The binder covered a helical surface on a DUF4164 domain-containing protein from unclassified Aureimonas, where charged side chains lay among hydrophobic ones. Every structure and outcome described here was computed, and none was measured.

Target sequence: MTTAKNLMNAMDTALDTARAEYRNAVLALATDEERKHEASNRQPANVDSIHHARTRVIALDAAREELARVIEEGASLSSTS

Starting antibody Fv: VH: EVKLVESEGGLVQPGSSMKFSCTASGFKLSVWQMAWVRQVPGKGLEWVANINRNSETIDYLDSLKSRFIISRDNAKNILYLQMSSLKSEDTATYYCARHRSSLTFKYWGQGTTLTVSS VL: DIVMTQSQKFMSTSVGDRVSVTCKASQNIFDFLAWYQQKPGQSPKALIYSASNRLSGVPDRFTGSGSGTDFTLTINNVQSEDLAYFCQQYFSSHRTFGGGTKLEIK

Predicted structure:
Amino acid sequence: MTTAKNLMNAMDTALDTARAEYRNAVLALATDEERKHEASNRQPANVDSIHHARTRVIALDAAREELARVIEEGASLSSTS
Amino acid sequence: EVKLVESEGGLVQPGSSMKFSCTASGFKLSVWQMAWVRQVPGKGLEWVANINRNSETIDYLDSLKSRFIISRDNAKNILYLQMSSLKSEDTATYYCARHRSSLTFKYWGQGTTLTVSS
Amino acid sequence: DIVMTQSQKFMSTSVGDRVSVTCKASQNIFDFLAWYQQKPGQSPKALIYSASNRLSGVPDRFTGSGSGTDFTLTINNVQSEDLAYFCQQYFSSHRTFGGGTKLEIK
Repeated sequence: MTTAKNLMNAMDTALDTARAEYRNAVLALATDEERKHEASNRQPANVDSIHHARTRVIALDAAREELARVIEEGASLSSTS
Repeated sequence: EVKLVESEGGLVQPGSSMKFSCTASGFKLSVWQMAWVRQVPGKGLEWVANINRNSETIDYLDSLKSRFIISRDNAKNILYLQMSSLKSEDTATYYCARHRSSLTFKYWGQGTTLTVSS
Repeated sequence: DIVMTQSQKFMSTSVGDRVSVTCKASQNIFDFLAWYQQKPGQSPKALIYSASNRLSGVPDRFTGSGSGTDFTLTINNVQSEDLAYFCQQYFSSHRTFGGGTKLEIK
């Protein structure tokens, strides 16, 4: 297996994990708000963690796009040598 | 330039099988997650299936899971959709699409039309 | 499945106008929303992801906004073309699309 293939697999796994974590965080928020409807608490305790999870998804997605570009450029150079 | 070209469509009878291919040029298929999306006349767009770059993760629309198979040949730069037990509701224009890092479908083929009619 | 509703199927407007295309999700999808443009007889073209992030090469006259269940694509300086706009959620692995909104431009 090439180093590029291993890095792509790791990146794709990390991205899938980050998306699942973000989805779970937002689902937990929605469930928590249902339970707290009688309570006066306006915000769930984990708002910062949701923002961090969202930011990580966006950052990993952007990095994945750049990795793909670099790999495609490297494969092109190899085939022309 | 990135280009996706679907194989020729057709008119088939219910119960038939058909296989579409999508030939990619201007990029290495092996680097990208790919999808099939269909546009049903009068209704709109419907996601059919996704396949990651090494075929380890494959997802289908639940109603199609038993009849449709997405696959890829990275060496030939071709994506496939095998369709069996076709029904009239499968009548649609089928698009091959490349994911933008699993978020959106940035590049689309020109589409190929399947008509399932008795 | 998550139902995406675009309540206005057609909108009349004029070149140079500012229009807003709306999309409503049947449940909270946070910012997992994309917008597409489609010309008649052509395949869709992606414009926006993550509700508000423009793809490279998309003019800044296209602005996406909203989160949760209510989303808007704002088109400033409408051009003289007959175009349709679709929203799509990708919060679920079972991605779904809105029914589309067609601009009829004078």

HC and LC mark the binder's heavy and light chains, each numbered sequentially; residues without a chain label belong to the target.

The first trial combined HC S to L at position 101 with LC F to R at position 30. The starting design could not be placed reliably on the target, so neither residue had known partners. The variant showed a predicted loss in affinity and was dropped. Its placement was also uncertain, leaving no structural explanation.

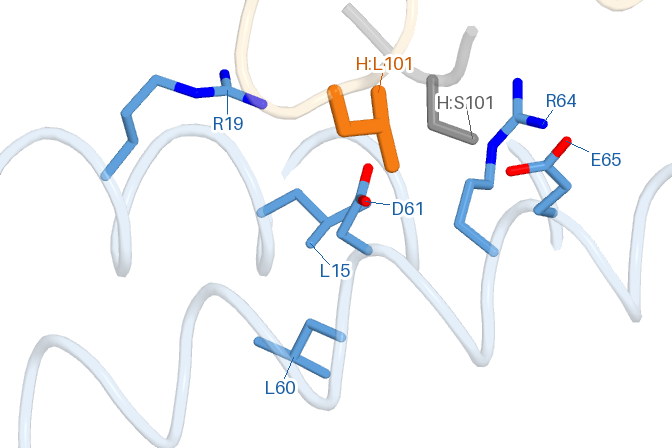
HC S to L at position 101 near L15, R19, D61, R64 and E65, with the old side chain gray, the new one orange and the target's residues blue. Each close-up shows one of several predicted models, with close polar atoms joined by dashes; the text goes by what most predictions agree on, which may be fewer bonds.

Trial 2 substituted HC K to I at position 28, again with no dependable contacts beforehand. The prediction was for stronger binding, and this became the best design so far. I28 lay against E72 and hydrogen-bonded to it through its backbone. A compact hydrophobic side chain may have suited the glutamate's carbon stem.

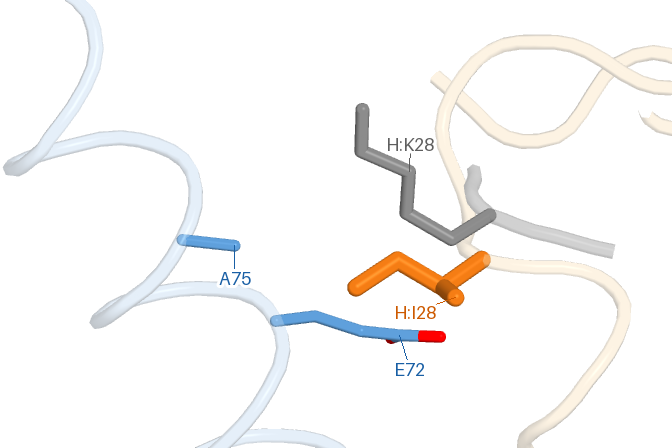
HC K to I at position 28, beside E72 and A75.

Trial 3 paired HC V to L at position 31 with LC D to T at position 31. The valine had touched M8 and A68, with a backbone hydrogen bond to R64; the aspartate had hydrogen-bonded to Y22 and formed a salt bridge with R54. The modelled association seemed to improve, and both were kept. HC L31 retained the backbone bond and reached A68, I71 and E72, while LC T31 hydrogen-bonded to Y22 and R54. Better hydrophobic coverage may have helped, but neither substitution was tested alone.

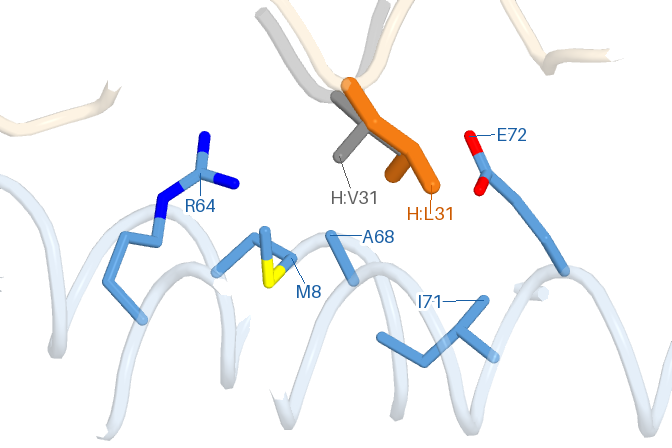
HC V to L at position 31, among M8, R64, A68, I71 and E72.

Trial 4 made HC R to K at position 53, in CDR-H2. The arginine had touched M8, hydrogen-bonded to N9 and paired with D12, close to the like-charged R64. Predicted binding stayed about level, and arginine remained. Lysine lost M8 but kept N9 and D12, suggesting that either positive side chain could serve.

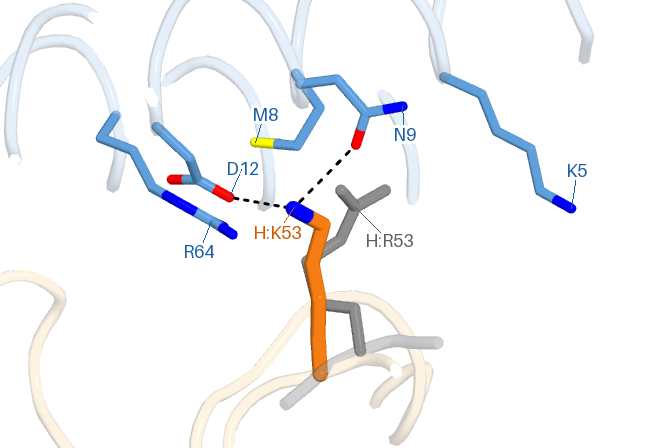
HC R to K at position 53, facing M8, N9, D12 and R64.

Trial 5 introduced HC W to R at position 32 and HC L to R at position 103. The tryptophan had covered E65 and A68 and hydrogen-bonded to E72; the leucine had rested against R19. The computed outcome was strongly negative for binding, and the pair was discarded. HC R32 formed salt bridges with E65 and E72, but HC R103 sat near R19 and R23. Repulsion there, loss of the broad aromatic ring, or both could have been responsible.

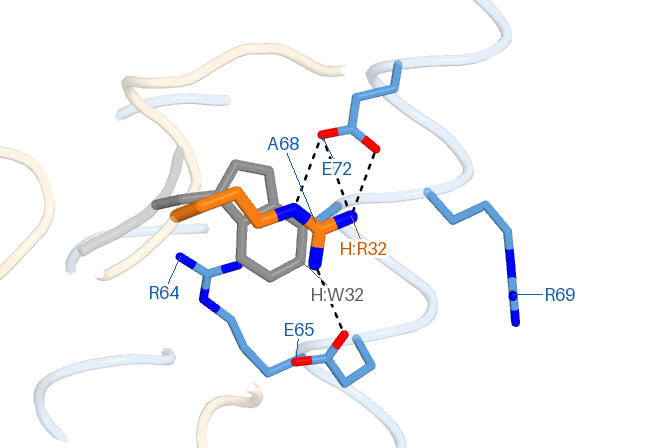
HC W to R at position 32, near E65, A68 and E72.

Trial 6 joined HC L to G at position 31 with LC N to H at position 53. The leucine had contacted A68, I71 and E72, whereas the asparagine had only grazed R54 and I58. Of the two designs, the best so far was the better predicted binder, and it stayed. Histidine settled against I58, while glycine kept only the backbone bond to R64. Uncovering the hydrophobic patch was a plausible cost, though the histidine's share was unknown.

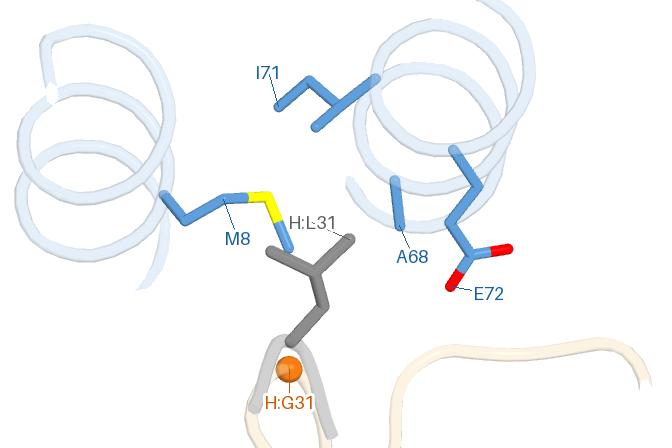
HC L to G at position 31, opposite A68, I71 and E72.

Trial 7 tested HC F to Y at position 27, which had scarcely reached E72. The variant lost predicted affinity and was set aside. Tyrosine was equally peripheral, and contacts elsewhere shifted both ways, giving no clear explanation.

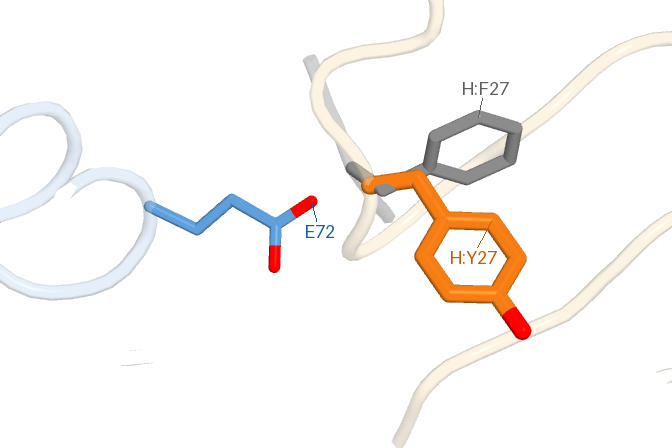
HC F to Y at position 27, shown with E72.

Trial 8 combined HC I to Y at position 28 with HC S to K at position 102. The isoleucine had engaged E72, and the serine's backbone had hydrogen-bonded to D61. Binding was predicted to weaken, so neither was kept. Tyrosine added contact with A75, and lysine traded D61 for D12 and a salt bridge with D16. Meanwhile LC F30 lost R23 and LC T31 lost R54, so the larger side chains may have disturbed the fit across the interface.

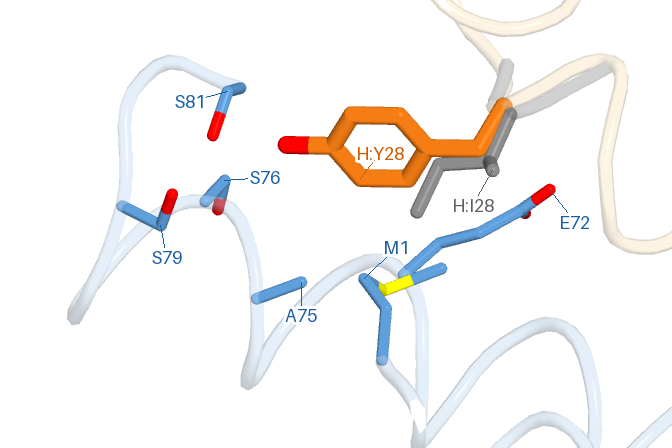
HC I to Y at position 28, near E72, A75 and S76.

Trial 9 tried HC F to I at position 27, again replacing a marginal contact with E72. The modelled association seemed to hold, and phenylalanine stayed. Isoleucine met E72 more fully, but HC S101 lost contacts with D61, R64 and E65 while new ones formed elsewhere, perhaps evening things out.

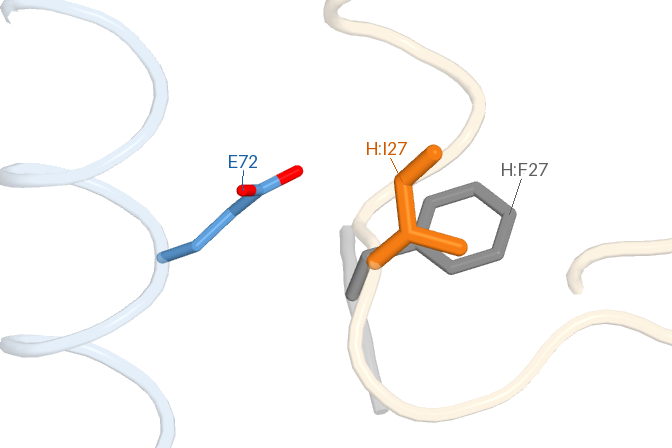
HC F to I at position 27, next to E72.

Trial 10 made LC F to D at position 91, where the CDR-L3 ring had leaned against R23. Predicted binding went up, and the variant became the best design so far. Aspartate formed a salt bridge and a backbone hydrogen bond with R23, which apparently favored an opposite charge over a hydrophobic neighbor.

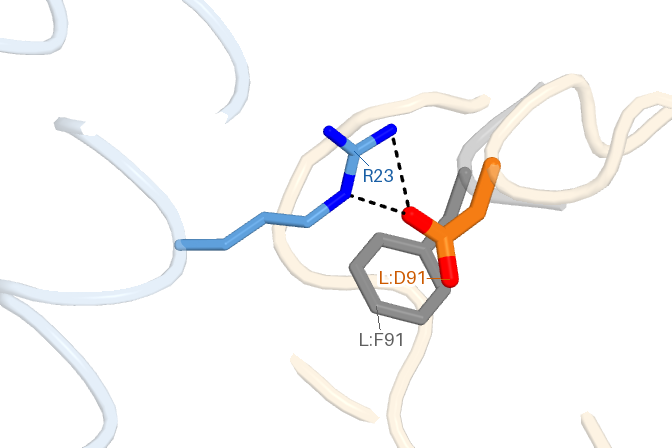
LC F to D at position 91, beside R23.

Trial 11 substituted LC S to D at position 52, a hydrogen-bond partner of R54. The computed outcome was essentially flat for binding, and serine was retained. Aspartate formed a salt bridge with R54, but LC N53 lost its hydrogen bond to that arginine, possibly offsetting the benefit.

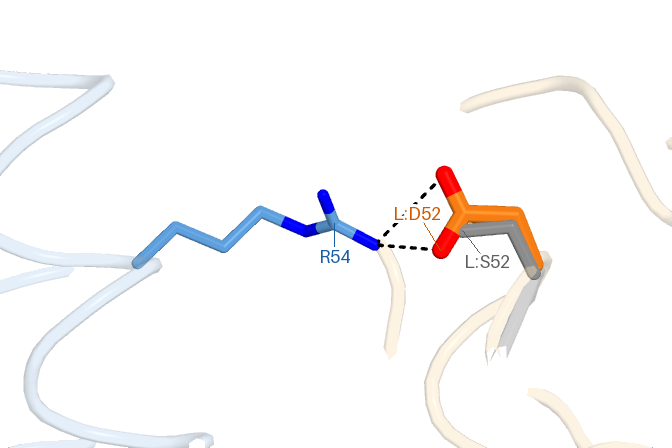
LC S to D at position 52, facing R54.

Trial 12 tested LC D to T at position 91, which had held R23 through both charge and backbone. The best design so far was the better predicted binder by a wide margin, so aspartate stayed. Threonine made no lasting target contact. Unlike phenylalanine or aspartate, it probably offered neither the reach nor the charge to engage R23.

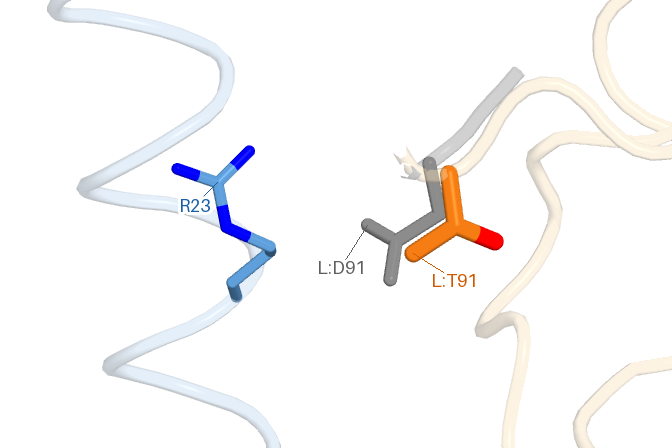
LC D to T at position 91, opposite R23.

Trial 13 revisited HC R to K at position 53, now with LC D91 present. Arginine had again engaged M8, N9 and D12. Predicted affinity was about unchanged, and the substitution was not adopted. Lysine stayed near R64 and preserved the bonds to N9 and D12, again suggesting that the M8 contact was dispensable.

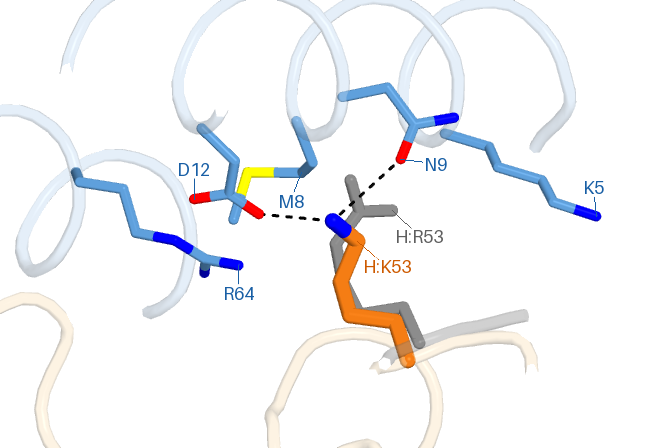
HC R to K at position 53, with M8, N9, D12 and R64.

Trial 14 paired HC L to F at position 103 with LC T to Y at position 31. The leucine had touched R19, and the threonine had hydrogen-bonded to Y22 and R54. The prediction was for much weaker binding, and both were dropped. The rings touched the same partners, but both hydrogen bonds vanished, as did HC S101 contacts with D61 and E65. Lost polar bonds or excess bulk at either site may have contributed.

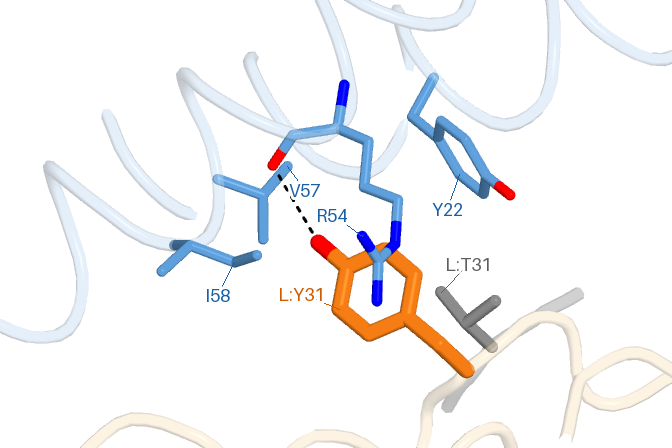
LC T to Y at position 31, among Y22, R54, V57 and I58.

Trial 15 made HC R to Y at position 98, which had only brushed E65. The modelled association seemed to deteriorate, and arginine was kept. Tyrosine found no stable partner, HC R100 switched its salt bridge from D61 to E65, and HC S101 lost its hydrogen bonds to E65. The arginine may therefore have helped position CDR-H3.

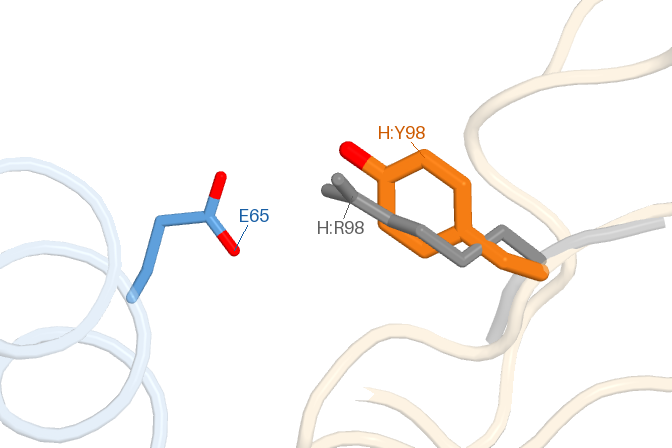
HC R to Y at position 98, near E65.

The best design overall came from trial 10 and carried HC I28, HC L31, LC T31 and LC D91. It was predicted to bind far better than the start, with moderate confidence in the interface.

Final sequence: VH: EVKLVESEGGLVQPGSSMKFSCTASGFILSLWQMAWVRQVPGKGLEWVANINRNSETIDYLDSLKSRFIISRDNAKNILYLQMSSLKSEDTATYYCARHRSSLTFKYWGQGTTLTVSS VL: DIVMTQSQKFMSTSVGDRVSVTCKASQNIFTFLAWYQQKPGQSPKALIYSASNRLSGVPDRFTGSGSGTDFTLTINNVQSEDLAYFCQQYDSSHRTFGGGTKLEIK

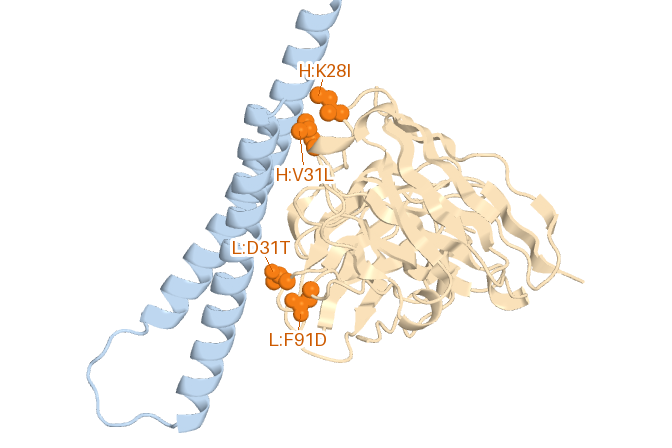
The final complex, with the target pale blue, the binder pale orange and side chains that differ from the start as orange spheres.

The predictions favored hydrophobic coverage around A68, I71 and E72, supplied by HC I28, L31 and W32, and a negative charge at LC 91 for R23, the best-supported preference. Either arginine or lysine served at HC 53 for N9 and D12. Small polar residues at LC 31 and 52 suited R54, while LC F30 and F32 covered the Y22 and R23 region. In CDR-H3, HC R100, S101 and S102 held the acidic patch of D61 and E65, HC L103 met R19, and HC R98 was worth retaining.

The predictions disfavored tyrosine at HC 27 or 98 and threonine at LC 91. Paired trials also cautioned, less conclusively, against glycine at HC 31, arginine at HC 32 or 103, and added bulk at HC 28, 102 or 103 or LC 31. A new salt bridge did not reliably improve predicted binding when existing contacts were lost with it.